Interviewer: The target is a flavoprotein domain-containing protein from Bacillaceae.

Target sequence: MKDKKIVFGITGSIAAINVTNYIYELLSLYRVEVVLTKSASNFLNPNGLRPLADAVYTDAFDLSSNKVPHVNLVKDADHLVILPASANFLAKMANGVADDLLSLCVLNYSKPIFIGPSMNQTMWENKSTQRNVNSLKEDGHVFINTYASGFEASSGDTVLSEAALPSPNQLMYYLREQENSDLVNS

Starting minibinder: MTEKELKLEIVETADEIAKYGIEISLFSFNGQLTLAADREFREHFNIFKDVKGFEVKESGNAVVVRFDQSEESKERALEKARELLKRLQ

Predicted starting complex, target first:
Amino acid sequence: MKDKKIVFGITGSIAAINVTNYIYELLSLYRVEVVLTKSASNFLNPNGLRPLADAVYTDAFDLSSNKVPHVNLVKDADHLVILPASANFLAKMANGVADDLLSLCVLNYSKPIFIGPSMNQTMWENKSTQRNVNSLKEDGHVFINTYASGFEASSGDTVLSEAALPSPNQLMYYLREQENSDLVNS
Amino acid sequence: MTEKELKLEIVETADEIAKYGIEISLFSFNGQLTLAADREFREHFNIFKDVKGFEVKESGNAVVVRFDQSEESKERALEKARELLKRLQ
Repeated sequence: MKDKKIVFGITGSIAAINVTNYIYELLSLYRVEVVLTKSASNFLNPNGLRPLADAVYTDAFDLSSNKVPHVNLVKDADHLVILPASANFLAKMANGVADDLLSLCVLNYSKPIFIGPSMNQTMWENKSTQRNVNSLKEDGHVFINTYASGFEASSGDTVLSEAALPSPNQLMYYLREQENSDLVNS
Repeated sequence: MTEKELKLEIVETADEIAKYGIEISLFSFNGQLTLAADREFREHFNIFKDVKGFEVKESGNAVVVRFDQSEESKERALEKARELLKRLQ
């Protein structure tokens, strides 16, 4: 029986096609409840996740109880993870926009949120993206960025990509590090 | 070397190491940098243990080394990654 719960938020990115690997890893230690944005559903059929995750939600009106779903979802969540986090969703988080179930969960969650950004380097370097990232860091949220190299054919150069997703093992490592830090500081 | 150039050199060295079957990734968390690999490769990470300020750990299925974002730490990480690559060749 698992004592801890993760709400796992999936936003619209091509990286969303690989989220089953993260869910499998997390299920070893956590109850995993998944929330997809509408844009995420363009990359991934939510019905494919229902046999895997402990629960799957797709909008603010997907009620399985008589309680307000976003309050119930995060009320007892030990972690809220947004992975992949699109540039659009980061903007919504940074500016308090809560127009869907996942963004409502974000607004109602009082602990640090783990964010795995996913976008190309040009989008990552954009001043608007960086302003939103910095704002979210100032709010106490945690970014997990993986660095990758790629060949840029137009320039002939190898270039750095800063917003690749961590592996499932790396995500698990940092969630556990946060739990250890919480025990020491509590 | 600029900060981005050092990170890129580390990633490129890790990509060369991967040709020998050892997948090493570089990522950031809480202002620190981490190199990580599958725990079966933990003996290769011993080269990081004598570097001041580097923390080598095993956690779950991973072996990791954590270090700060300073230019000196990135230079040391690159030096050790290159040493690892040389040992594989």

Designer: Every structure and outcome here is computed, and none is measured.

Interviewer: What happens with Val11 to Lys, in the binder's first helix?

Designer: The modelled interaction gets weaker. Val11 rests against the target's Tyr147, Ala148 and Ser149. The mutant cannot be placed reliably, but a long, charged side chain probably suits that snug spot poorly.

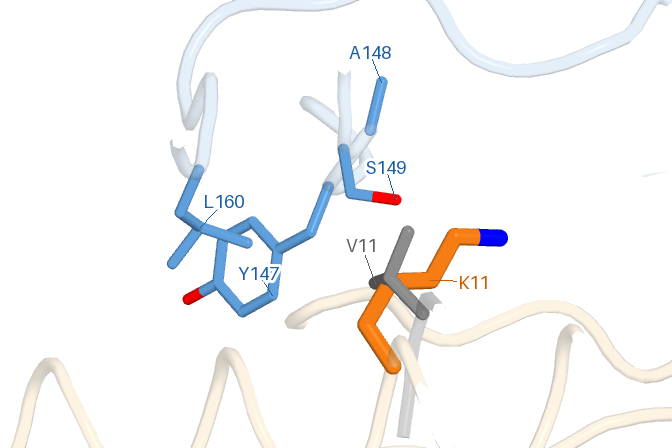
Binder Val11 to Lys, with the old side chain gray, the new one orange, and target Tyr147, Ala148, Ser149 and Leu160 blue. The close-ups each come from a single predicted structure, whose polar contacts are dashed; only those that persist from model to model count as bonds in the text.

Interviewer: And Val11 to Ser, with Asn61 to Trp in a binder loop?

Designer: This is also expected to be a weaker binder than the start, and its position is uncertain. Serine offers target Tyr147 less nonpolar surface, while tryptophan adds bulk where Asn61 only grazes target Asn169. Either could be responsible.

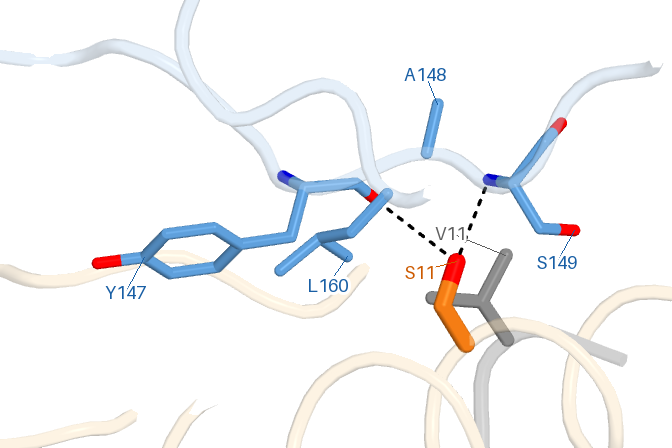
Binder Val11 to Ser, beside target Tyr147, Ala148 and Ser149.

Interviewer: What about Val64 to Gly, in the binder's fourth strand?

Designer: It is predicted to be tolerated. Valine touches target Tyr173 and glycine makes no lasting contact, so that packing appears dispensable. With nothing gained, the start remains the running best.

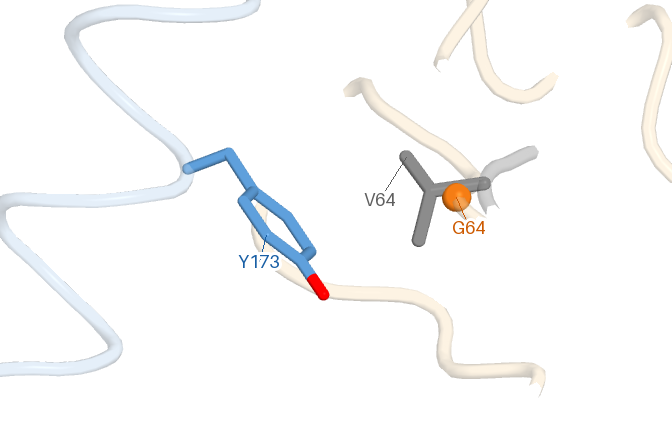
Binder Val64 to Gly, beside target Tyr173.

Interviewer: Suppose the binder takes Leu8 to Trp in the first helix and Thr34 to Phe in the second strand?

Designer: The pair is predicted to be damaging. Leu8 fits against target Ser149, Thr158, Val159 and Leu160, and Thr34 hydrogen-bonds to target Tyr174. No trustworthy arrangement emerges, though crowding by the rings or loss of threonine's hydroxyl might explain the result.

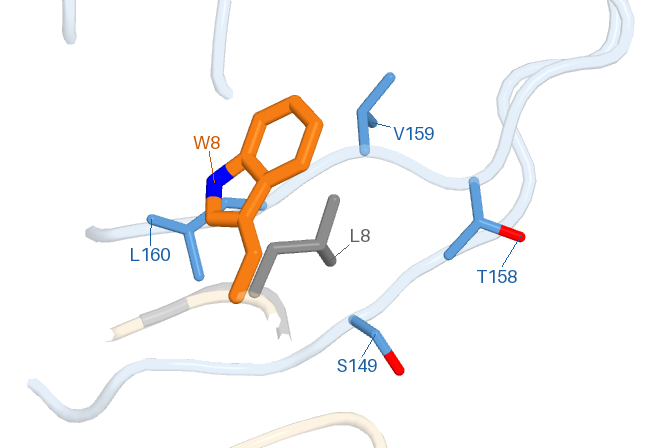
Binder Leu8 to Trp, with target Ser149, Thr158, Val159 and Leu160.

Interviewer: How do Val11 to Met, Leu26 to Val and Gln69 to Met fare together?

Designer: They weaken the modelled interaction. All three binder positions lie near target Tyr147, although Gln69, in a loop, hardly reaches it. Leu26, in the first strand, both packs against that tyrosine and hydrogen-bonds to its backbone. Reshaping this cluster may spoil the fit, but the new contacts are unresolved.

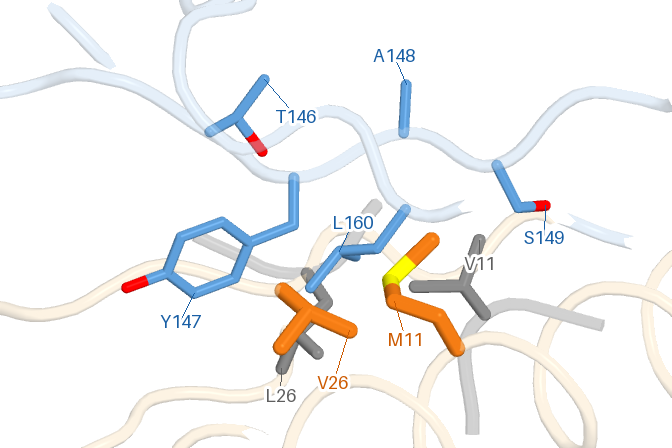
Binder Val11 to Met and Leu26 to Val, with target Thr146, Tyr147 and Ser149.

Interviewer: And Leu8 to Ala, Val11 to Leu and Ser59 to Trp?

Designer: A weaker binder is expected, with no dependable placement. Alanine shortens the helix's reach toward target Leu160, leucine enlarges the side chain facing target Tyr147, and tryptophan replaces a small residue against target Tyr173. Their effects cannot be separated.

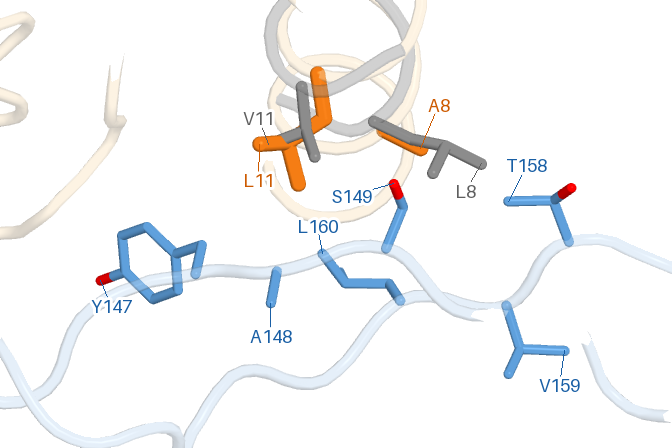
Binder Val11 to Leu and Leu8 to Ala, with target Tyr147, Ser149 and Leu160.

Interviewer: What do Lys7 to Arg and Leu26 to Arg do to the binder?

Designer: They are predicted to be severely damaging, so the start stays. Both original residues lie against target Tyr147, and Lys7 also hydrogen-bonds to it. The mutant's geometry is uncertain, but putting a charge in place of a packed leucine is a plausible cost.

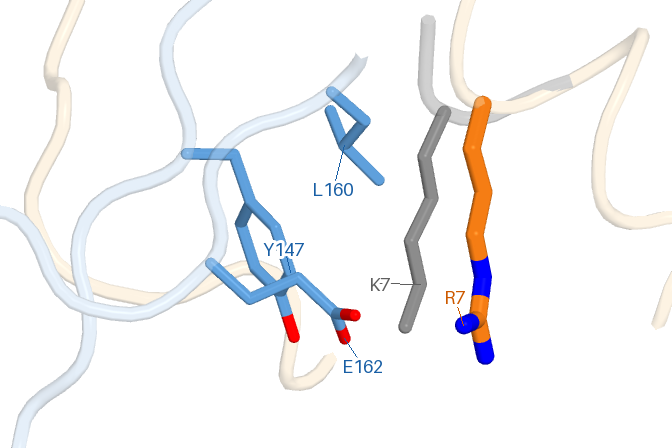
Binder Lys7 to Arg, overlaid on the earlier design's pose, with target Tyr147, Leu160 and Glu162.

Interviewer: What about Lys7 to Ile and Glu12 to His, both in the binder's first helix?

Designer: The modelled interaction gets stronger, and this mutant becomes the running best. Ile7 gives up the hydrogen bond but still meets target Tyr147 and Leu160, a surface that may prefer a nonpolar partner. His12 loses glutamate's contact with target Thr158. Among other shifts, binder Lys4 gains a salt bridge to target Glu162, while binder Ser28 loses its backbone bond to target Asn145. Neither change can be credited alone.

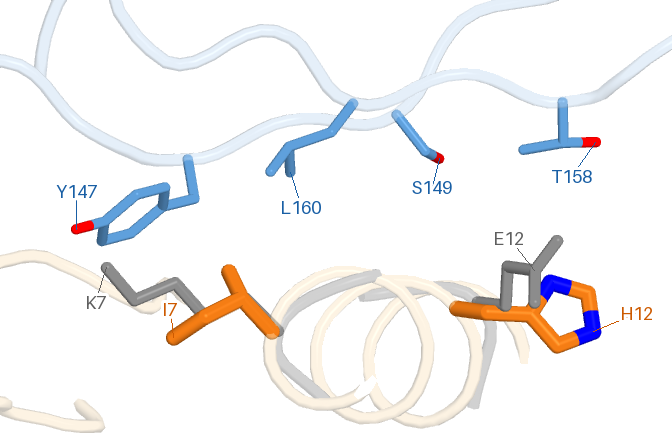
Binder Lys7 to Ile and Glu12 to His, with target Tyr147, Thr158 and Leu160.

Interviewer: On that background, how about Leu33 to Arg and Arg66 to Asn, in the binder's second and fourth strands?

Designer: This mutant is expected to be a weaker binder. Arg33 trades packing against target Tyr147 for a hydrogen bond, and the shorter Asn66 loses arginine's hydrogen bond to target Tyr173. The new bond apparently does not repay those losses.

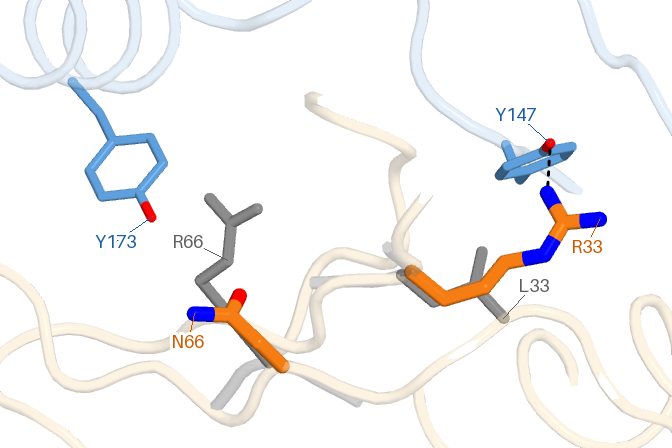
Binder Leu33 to Arg and Arg66 to Asn, with target Tyr147 and Tyr173.

Interviewer: And binder Leu26 to Ile alone?

Designer: It is predicted to be damaging, so leucine stays. Isoleucine keeps the backbone hydrogen bonds to target Thr146 and Tyr147 and still leans on the tyrosine, so the contacts do not explain the drop. Branching closer to the backbone may fit less comfortably.

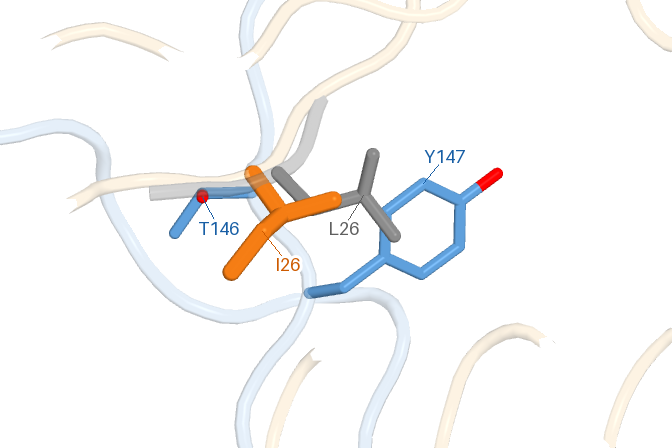
Binder Leu26 to Ile, beside target Thr146 and Tyr147.

Interviewer: What follows from Ala62 to Leu, in the binder's fourth strand?

Designer: The modelled interaction gets much stronger. Alanine has no consistent contact, whereas leucine reaches Asn169 and Tyr173 on a target helix, probably covering surface that a methyl group cannot. Leu62 joins the running best.

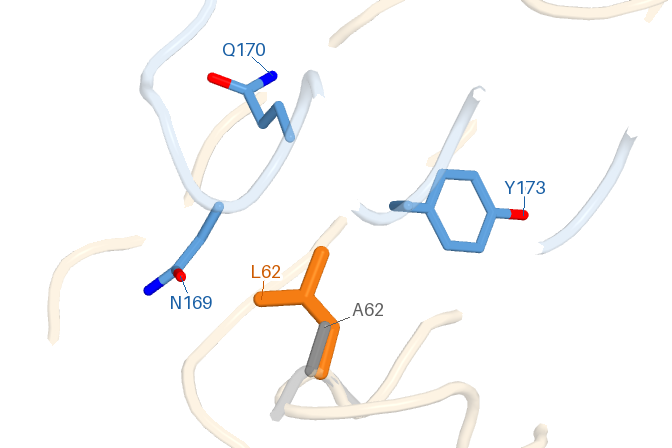
Binder Ala62 to Leu, with target Asn169, Gln170 and Tyr173.

Interviewer: And Lys57 to Ile with Val64 to Leu, in the binder's third and fourth strands?

Designer: Predicted binding is about unchanged, and neither is kept. Ile57 loses the salt bridge to target Glu177, while Leu64 still touches target Tyr173. Binder Arg66 picks up a bridge to that same glutamate, which may compensate.

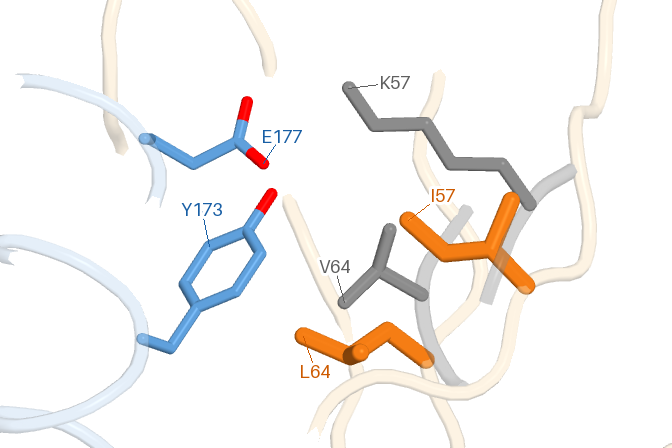
Binder Lys57 to Ile and Val64 to Leu, with target Tyr173 and Glu177.

Interviewer: How does the binder respond to Leu8 to Phe, Leu26 to Asp and Ser59 to Ile?

Designer: It is expected to be a far weaker binder, and the complex is poorly defined. Aspartate puts a charge where leucine meets target Tyr147, phenylalanine adds bulk near target Leu160, and isoleucine lacks the hydroxyl of Ser59, which hydrogen-bonds to target Glu177 in the running best. Any could contribute.

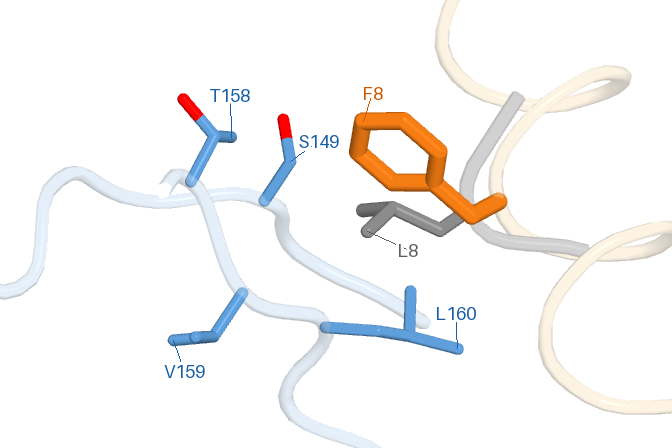
Binder Leu8 to Phe, with target Thr158, Val159 and Leu160.

Interviewer: What about Phe27 to Leu and Phe29 to Leu in the binder's first strand, plus Leu62 to Thr?

Designer: The combination is predicted to be advantageous and becomes the running best. Both leucines lose contact with target Tyr173 but retain Tyr174, with Leu27 still against target Thr146 and Gln170 and Leu29 against target Val142. Thr62 still reaches Tyr173 and adds a hydrogen bond to the backbone of target Asn169. Binder Ser28 also regains its backbone bond to target Asn145. Smaller side chains may let the strands pair better, but the gain belongs to the whole set.

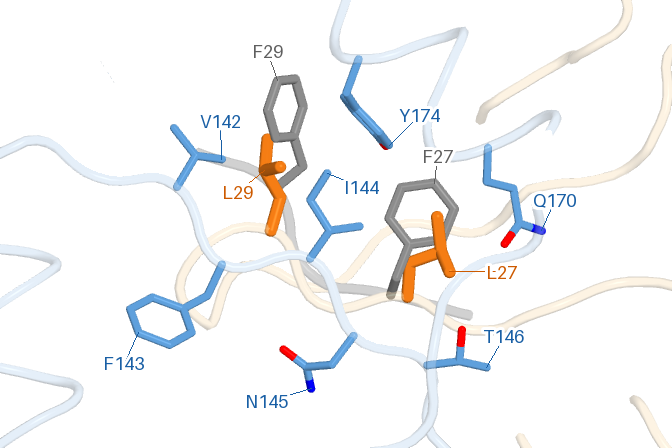
Binder Phe27 to Leu and Phe29 to Leu, with target Val142, Thr146, Gln170 and Tyr174.

Interviewer: And Asn30 to Lys, in a binder loop, with Arg66 to Lys?

Designer: The modelled interaction gets much weaker. Asn30 hydrogen-bonds to the backbone of target His141 and Phe143, whereas Lys30 merely brushes target Val142. Lys66 preserves the salt bridge to target Glu177, so the loop is the likelier cause, though it is not isolated.

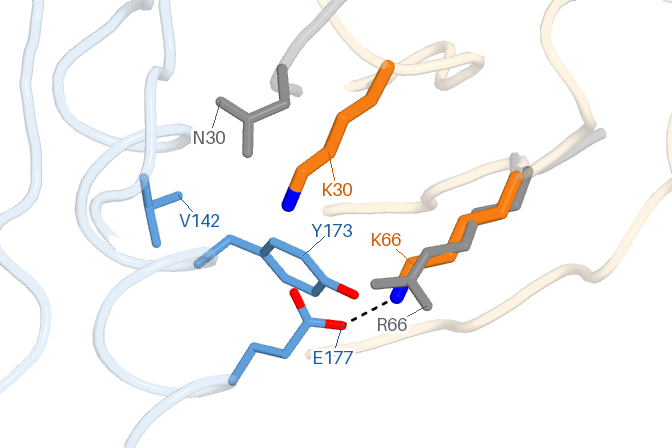
Binder Asn30 to Lys and Arg66 to Lys, with the old binder overlaid on the new pose beside target Val142, Tyr173 and Glu177.

Interviewer: What happens with binder Leu27 to Gly?

Designer: That change is predicted to be highly damaging. Packing against target Thr146, Gln170 and Tyr174 largely disappears, as does binder Ser25's hydrogen bond to Gln170. Glycine probably leaves a hollow and loosens the strand.

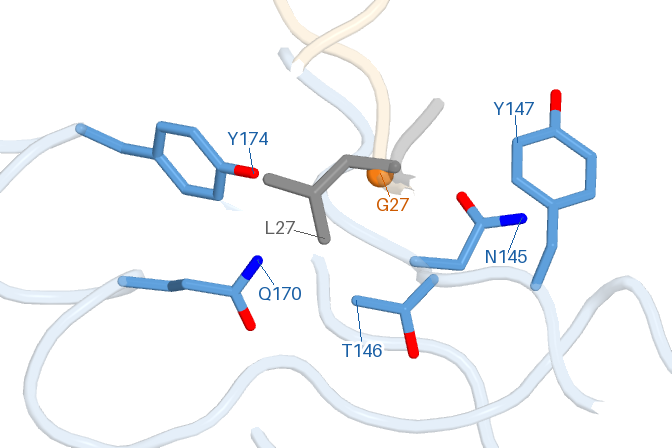
Binder Leu27 to Gly, with target Thr146, Gln170 and Tyr174.

Interviewer: And Ser28 to Lys, Asn30 to Lys and Ala36 to Gln?

Designer: A much weaker binder is expected. Binder Lys28 sits near target Lys137, where like charges may repel, and Lys30 again loses the loop's hydrogen bonds. In the second strand, Gln36 keeps contact with target Gln170 and reaches Tyr173, but binder Thr62 loses its hold on that helix.

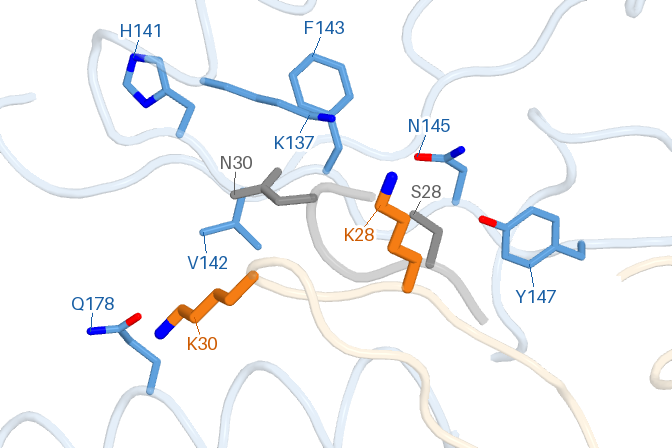
Binder Ser28 to Lys and Asn30 to Lys, with target Lys137, His141, Phe143 and Asn145.

Interviewer: Which design ranks highest overall?

Designer: The one carrying Lys7 to Ile, Glu12 to His, Phe27 to Leu, Phe29 to Leu and Ala62 to Thr. It is expected to be a far stronger binder than the start, and its interface is modelled with confidence.

Its sequence: MTEKELILEIVHTADEIAKYGIEISLLSLNGQLTLAADREFREHFNIFKDVKGFEVKESGNTVVVRFDQSEESKERALEKARELLKRLQ

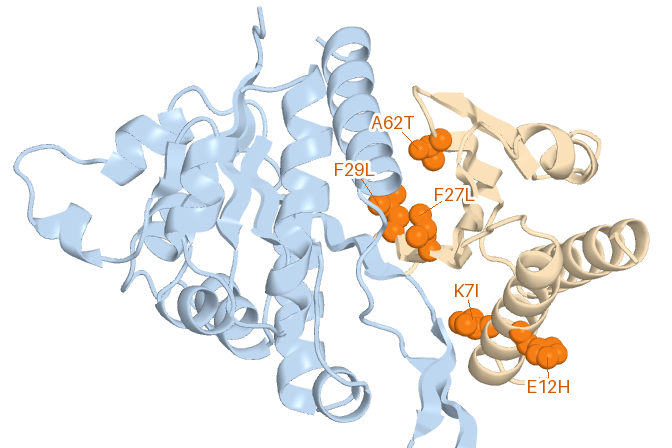
The final complex, with the target pale blue, the binder pale orange, and side chains that differ from the start as orange spheres.

Interviewer: What does this target want from a binder?

Designer: The predictions favor a binder strand that pairs with the backbone of target Asn145 and Tyr147, with binder Ile7, Val11, Leu26 and Leu33 forming a nonpolar collar around that tyrosine and Leu8 against target Leu160. They favor leucines at binder positions 27 and 29 against target Tyr174, and Asn30 bonding to the target backbone. Binder position 62 does better with a side chain that reaches target Asn169 and Tyr173, as leucine and threonine do. A positive partner for target Glu177 seems useful, while binder position 64 is forgiving.

They disfavor emptying binder position 27 or replacing Leu26, even with isoleucine. Replacing Val11 also ranks lower, as do mutants with aromatic bulk at position 8 or a charge at 28, 30 or 33, although those come only in combination with other changes.